User: The target is an AAA+ ATPase domain-containing protein from Thermoproteaceae.

Target sequence: MFTVFIVGTAGSGKTTLVSTFAEWLENNQYDVAIVNLDPAVEYVPYIPDIDIRDVVSARELMRKYKLGPNGSIIAAIDMLAVRAQEIKSQIMDIGANYVLIDTPGQMELFAFRSVGSVLINRLSMDRSAVVFVIDATQAQTPSGYVSSMLLALSTQFRFNMPQVNVLNKIDLLDRSVVDEILEWSEETDLLREALMSNQANKLEADLSVRLSDILTAIGTIPRPIPISAKTGEGLDALYRVLHNVYVGGSDYDYLE

Starting nanobody sequence: EVQLLESGGGEVQPGGSLRLSCAASGFTFSDYLMSWYRQAPGKQREWVSTIGLVGFIEYAESVKGRFTISRDNAKNTLYLQMSSLRAEDTAVYYCAKLRFDEAPVTSVSSADYWGQGTLVTVKP

In silico complex, binder last:
């Protein structure tokens, strides 16, 4: 069983990726389970096998604990963290090859708070990974790219598990723009030149260059995988990288 | 170094009340699930209650309605307000910091670090 947490900002295409990648895996003869872990989502384009909205009501938490909408989401995540073993048991009972976990879309309430990290770590299994979803339309500028990579690095340190970054929505960009973003991920000098030429504020440009140098020097964030959750482009590459994470984890039985 | 220092135990008559405190240091208290466990003489340690990071709470059925867990993240302190105490509540009470990646909160294996405990004795 391989558990994959899909993480990303609102509007990044995270929930669409869950749906499309689940279909891709099923078409390739894998059993797939989908878990909705967002207590506040109104609509998802898939039928979840486990839906925490059946277990927790943000509106009931708002009333019971006299919380606002954001506070009720945080309280719901806290409740799930305390009851994480019940959710793990339900996931294990399904017995799927892949489990795709659609995480809360409001990263400021989930990924950037300790309660979100606690929930994910308590739900993690021997073979778990994060897929971090980057919106390519927001990463097409040099500063947008740096901002997206800093978010990816932040989630990587918070969740303490293997992370794969995807550059989603490539269907909305010209191929040359996508290629330029990928070159920034591989060539420090090209990113530095783009930051220096694209910034009107010299202080902001210098800070962005220093941040990009740190990201490159760390060397822990690999090139993002270009995908379109909408069209399915690049999902085979995503699968191959995730498969390598799975077989490289702790069990050589799957290397054959 | 992680330290958990329980206090507030003592002797009490049936139906009485006690408030236990646990002072935490050596870790970021607000980042962890915190629990109370207890061990009666000659018995195994058992779960009493767990509190989440922002205040979601679960209780063991044997104490529900009588005990109240709380936390003060500003003071790095965990509390257990016990009321309507019974003879079967006699035990050493332990404050526990829970592991991130462990089993159900009801399991003693979920505890990463334990305090030294504070004795609560309910007279017959």
């Amino acid at each position: 069983m391989f558990t994959v947490f899909i993480v990303g900002t609102a509007g990044s295409g995270k929930t669409t990726l869950v749906s499309t990648f689940a279909e891709w895996l099923e078409n390739n003869q894998y059993d797939v389970a989908i878990v909705n872990l967002d207590p506040a989502v109104e609509y998802v384009p898939y039928i979840p096998d486990i839906d925490i909205r059946d277990v927790v009501s943000a509106r009931e938490l708002m009333r019971k604990y006299k919380l606002g909408p954001n506070g009720s989401i945080i309280a719901a995540i806290d409740m799930l963290a305390v009851r994480a073993q019940e959710i793990k048991s339900q996931i294990m009972d399904i017995g799927a090859n892949y489990v795709l976990i659609d995480t809360p879309g409001q990263m400021e309430l989930f990924a950037f708070r300790s309660v979100g990290s606690v929930l994910i770590n308590r739900l993690s299994m021997d073979r778990s990974a994060v897929v971090f979803v980057i919106d390519a339309t927001q990463a097409q500028t040099p500063s947008g790219y740096v901002s997206s990579m800093l978010l990816a690095l932040s989630t990587q340190f918070r969740f303490n598990m293997p992370q794969v970054n995807v550059l989603n929505k490539i269907d909305l960009l010209d191929r040359s723009v996508v290629d330029e973003i990928l070159e920034w991920s591989e060539e420090t000098d090209l990113l530095r030149e783009a930051l220096m030429s694209n910034q009107a504020n010299k202080l902001e440009a210098d800070l962005s260059v220093r941040l990009s140098d740190i990201l490159t020097a760390i060397g822990t964030i690999p090139r993002p995988i270009p995908i379109s959750a909408k069209t399915g482009e690049g999902l085979d590459a995503l699968y191959r990288v995730l498969h390598n994470v799975y077989v490289g984890g702790s069990d050589y039985d799957y290397l054959e | 170094e992680v330290q958990l220092l329980e206090s507030g135990g003592g002797e009490v008559q049936p139906g009485g009340s006690l408030r236990l405190s646990c002072a935490a240091s050596g870790f970021t208290f607000s980042d962890y699930l915190m629990s109370w466990y207890r061990q009666a003489p000659g018995k195994q340690r058992e779960w009493v209650s767990t509190i989440g990071l922002v205040g979601f709470i679960e209780y063991a059925e044997s104490v529900k309605g009588r005990f109240t867990i709380s936390r003060d993240n500003a003071k790095n302190t965990l509390y257990l307000q016990m009321s309507s105490l019974r003879a079967e509540d006699t035990a050493v009470y332990y404050c526990a910091k829970l592991r991130f990646d462990e089993a159900p909160v009801t399991s003693v294996s979920s505890a990463d670090y334990w305090g030294q405990g504070t004795l609560v004795t309910v007279k017959p």

Advisor: All structures and binding outcomes here are computed, not measured.

User: Which binds more strongly, the nanobody's G52E mutant or the starting sequence?

Advisor: The starting sequence is predicted to bind far more strongly and remains the parent sequence. G52, in CDR2, just grazes target D78 and V82, and the mutant has no reliable binding pose. Glutamate probably crowds this spot and brings a negative charge near D78.

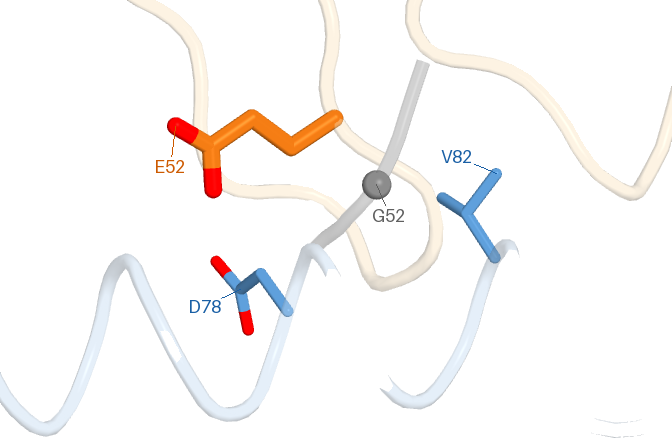
G52E beside target D78 and V82, with the old side chain gray, the new one orange and target residues blue. The close-ups each come from a single predicted structure, whose polar contacts are dashed; some don't hold up in repeat predictions, and the text doesn't count them.

User: What is the net effect of L33M/G52A?

Advisor: A large predicted loss in binding, so neither is kept. L33, in CDR1, rests against target V82 and R122, but the mutant cannot be placed with confidence. Even alanine may be too big at 52, though methionine at 33 could equally be responsible.

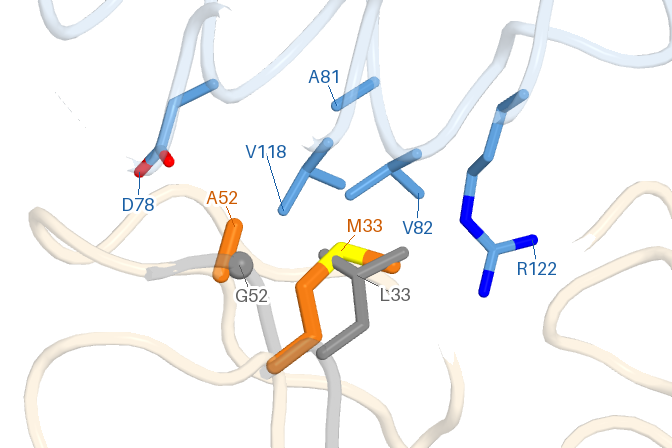
L33M/G52A with target D78, A81, V82, V118 and R122.

User: Is binding lost with F56I?

Advisor: Yes, predicted binding declines sharply, and F56 stays. This CDR2 residue lies against target D78, M79 and V82 and hydrogen-bonds to D78 through its backbone. With isoleucine, no convincing complex emerges. A shorter side chain that branches next to the backbone may fit this surface poorly.

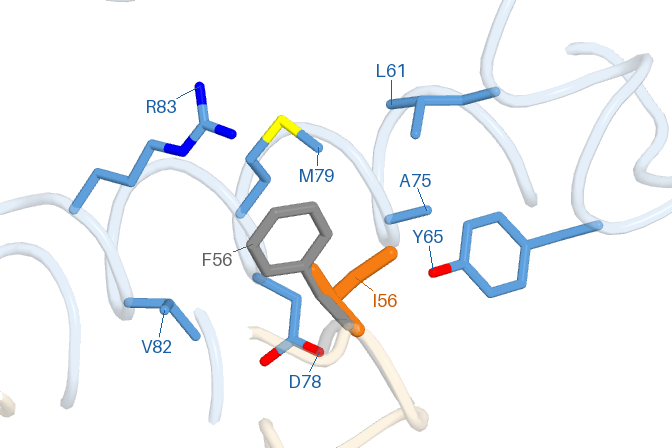
F56I among target residues including D78, M79 and V82.

User: Predict the consequence of F100N for target engagement.

Advisor: Probably stronger engagement, and this mutant becomes the parent sequence. Both phenylalanine and asparagine at this CDR3 position contact target V118, so the contacts do not explain the gain. A smaller, neutral polar side chain may simply suit the loop better.

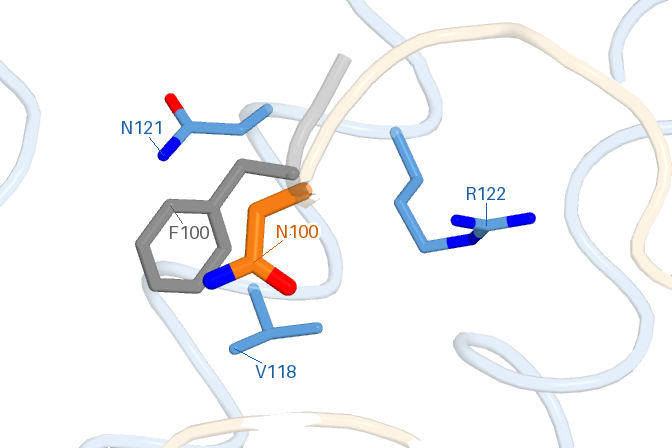
F100N with target V118, N121 and R122.

User: Does R99K make the nanobody a weaker binder?

Advisor: Not weaker, just about equivalent in the prediction, so R99 stays. Arginine and lysine at this CDR3 position both hydrogen-bond to target R122 through the backbone. Keeping that bond and the positive charge plausibly makes the swap harmless.

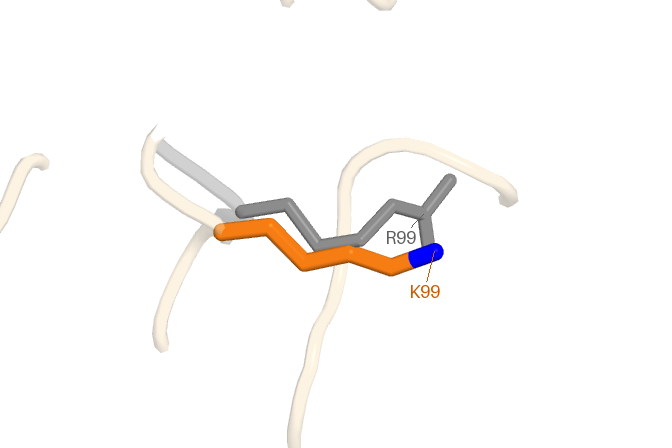
R99K, with no target residue near enough to be drawn.

User: What happens to affinity with L33W/N100D?

Advisor: Predicted affinity falls steeply, and the pair is dropped. In the parent sequence, L33 touches target R122 and N100 touches target V118, whereas the mutant has no dependable pose. Tryptophan adds considerable bulk and aspartate adds a charge, but this mutant cannot separate their effects.

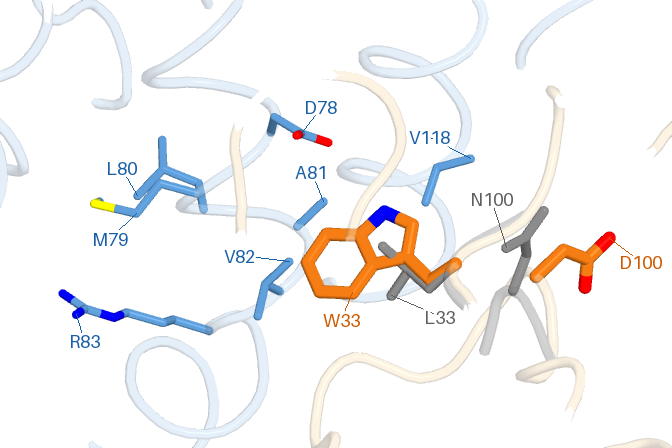
L33W/N100D overlaid on the parent sequence's pose, with target residues including D78, V82 and V118.

User: Rank D101G against the parent sequence.

Advisor: They look equivalent in predicted binding, and D101 is retained. Aspartate and glycine at this CDR3 position both only skim target N121 and R122, suggesting that the acidic side chain contributes little despite the nearby arginine.

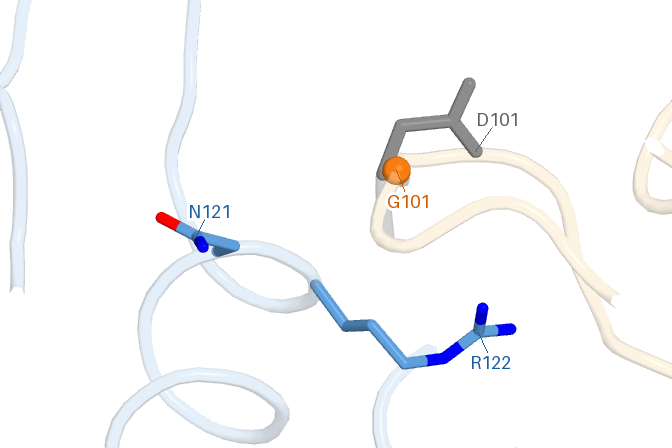
D101G with target N121 and R122.

User: What is the net effect of E102L/A103F?

Advisor: A large loss in modelled binding, so the parent sequence stands. In CDR3, E102 makes only glancing contact with target Q85 and R122, while the A103 backbone hydrogen-bonds to R122. The mutant's placement is uncertain. Phenylalanine may not fit where alanine sits, although replacing glutamate with a hydrophobic residue could also matter.

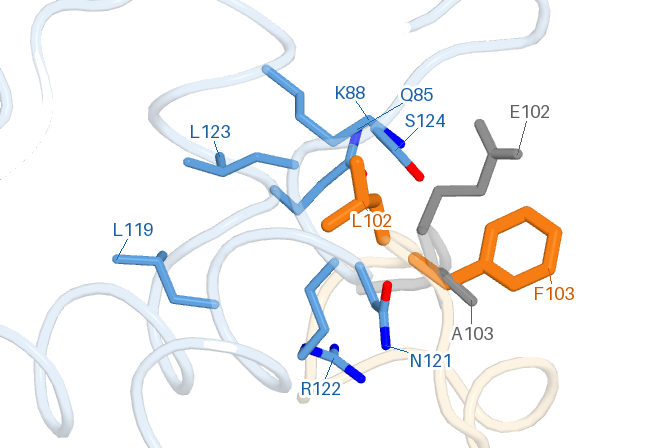
E102L/A103F overlaid on the parent sequence's pose, with target residues including Q85, K88 and R122.

User: Is binding lost with L53N?

Advisor: Yes, it is predicted to decline greatly, so L53 stays. This CDR2 leucine nestles against target S114, V115 and V118, and its backbone bonds to target D78. Asparagine yields no trustworthy pose, probably because a polar amide is a poor partner for the valines.

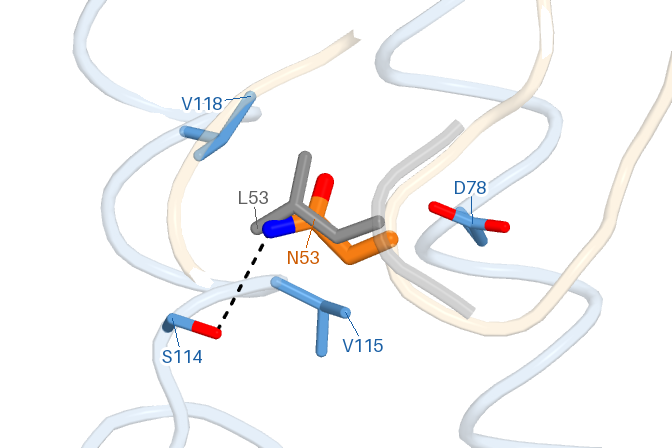
L53N with target D78, S114, V115 and V118.

User: How should G52H/V105W affect engagement?

Advisor: Much weaker engagement is expected, and neither substitution is kept. G52 brushes target D78 and V82, and V105 in CDR3 brushes target V82 and R122. With large rings at both sites, no clear binding mode is found. Every mutant that replaces G52 has fared badly, suggesting a need for glycine, though tryptophan may add its own penalty.

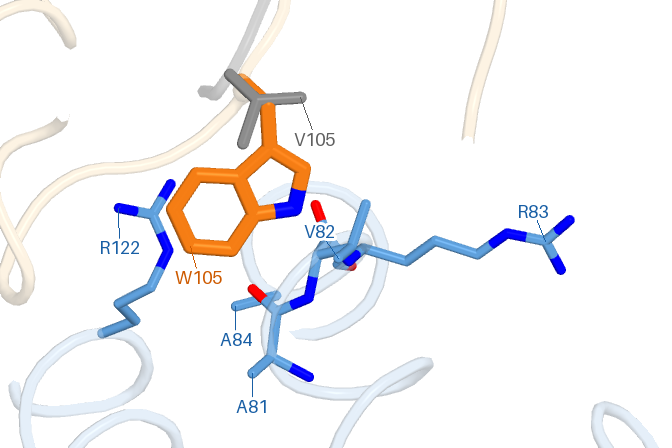
V105W overlaid on the parent sequence's pose, with target residues including V82 and R122.

User: Does P104N make this a weaker binder?

Advisor: No, it is predicted to be far stronger, and it becomes the parent sequence. Both residues at this CDR3 position lie against target Q85, but in the mutant the binder's neighboring A103 also packs against Q85 and forms a backbone-to-backbone hydrogen bond with it. Removing proline's rigid ring probably lets the loop settle against that helix.

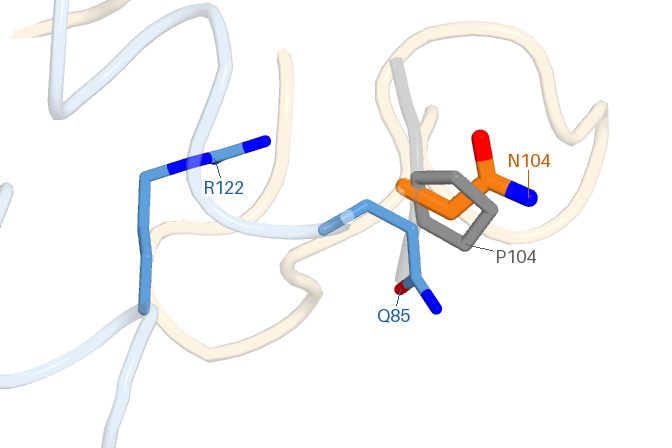
P104N with target Q85 and R122.

User: What happens to affinity when F56M/V105I is introduced?

Advisor: Computed affinity rises, and both substitutions join the parent sequence. Before the change, F56 contacts target D78, M79, V82 and R83. M56 keeps D78 and M79, along with the backbone bond to D78, and trades the others for target Y65 and A75. Flexible, unbranched methionine may reach along this surface in a way isoleucine cannot. Binder position 105 contacts target V82 as either valine or isoleucine, and neither substitution can be credited alone.

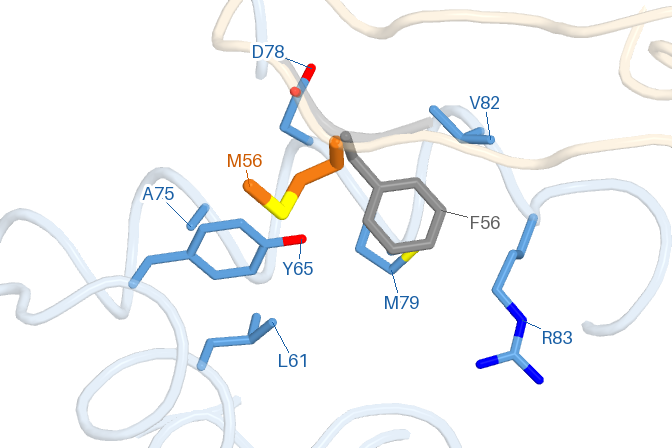
F56M among target residues including Y65, A75, D78 and M79.

User: Which binds more strongly, N100D alone or the parent sequence?

Advisor: The parent sequence, by a wide predicted margin, so N100 stays. By now N100 both touches target V118 and shares a backbone-to-backbone hydrogen bond with target R122. Aspartate holds no consistent contact, and binder A103 loses its own bond to R122. Since the two side chains are similar in size, the added charge or lost amide probably unsettles the loop. This may also account for part of the L33W/N100D result.

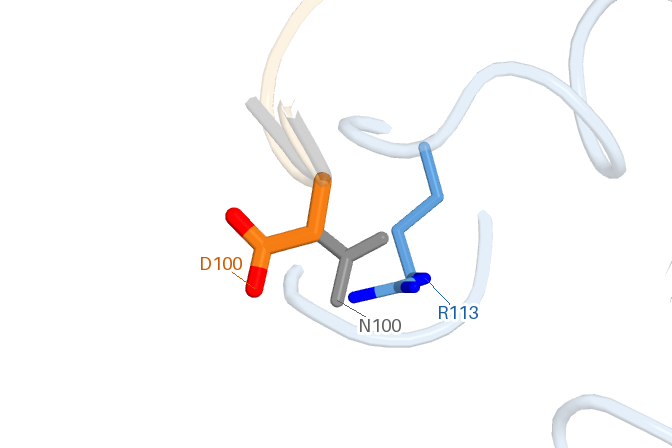
N100D with target R113, the previous binder overlaid on the mutant's pose.

User: What is the net effect of L53F/A103T?

Advisor: A large predicted loss in binding, so both are set aside. F53 keeps leucine's contacts and adds packing against target D78. T103 touches target Q85, K88 and R122, but lacks alanine's contact with A84 and its backbone bonds to Q85 and R122. Elsewhere, binder D31 gains packing against target S114, while binder L33 loses target V82. The missing bonds suggest that threonine displaces CDR3, but phenylalanine's bulk may contribute.

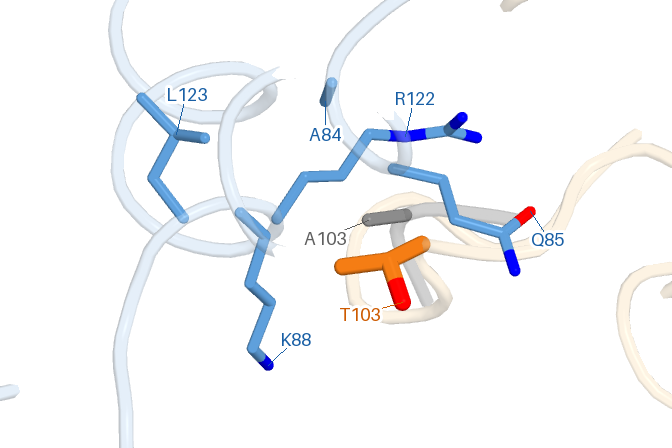
A103T with target A84, Q85, K88, R122 and L123.

User: Which design is best overall?

Advisor: The F56M/F100N/P104N/V105I mutant, which ranks far above the start in predicted binding and has a confidently modelled interface.

Its sequence: EVQLLESGGGEVQPGGSLRLSCAASGFTFSDYLMSWYRQAPGKQREWVSTIGLVGMIEYAESVKGRFTISRDNAKNTLYLQMSSLRAEDTAVYYCAKLRNDEANITSVSSADYWGQGTLVTVKP

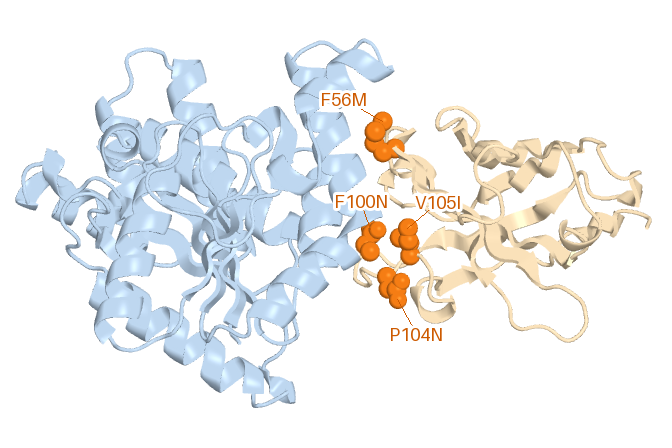
The whole final complex, target pale blue and binder pale orange, with side chains that differ from the start as orange spheres.

User: What does this target want from a binder?

Advisor: The predictions favor CDR2 and CDR3 fitting closely against the target's helices, secured by backbone hydrogen bonds. In CDR2, the backbone of residues 53 to 56 bonds to target D78. The preferred side chains are hydrophobic: leucine at 53 against target V115 and V118, and methionine at 56, tested together with isoleucine at 105. Glycine is favored at 52.

CDR3 holds target Q85 and R122, and does best with neutral asparagine at 100, small alanine at 103 and asparagine instead of proline at 104. Lysine at 99 and glycine at 101 make little difference. Around these loops, binder L33 packs against target V82 and R122, binder D31 hydrogen-bonds to target S114, and binder E58 forms a salt bridge with target R83, though D31 and E58 are never varied.

The predictions disfavor glutamate at 52, asparagine at 53, isoleucine at 56 and aspartate at 100. Larger residues at 33 and 103, and tryptophan at 105, also look risky, although that evidence comes only from paired substitutions.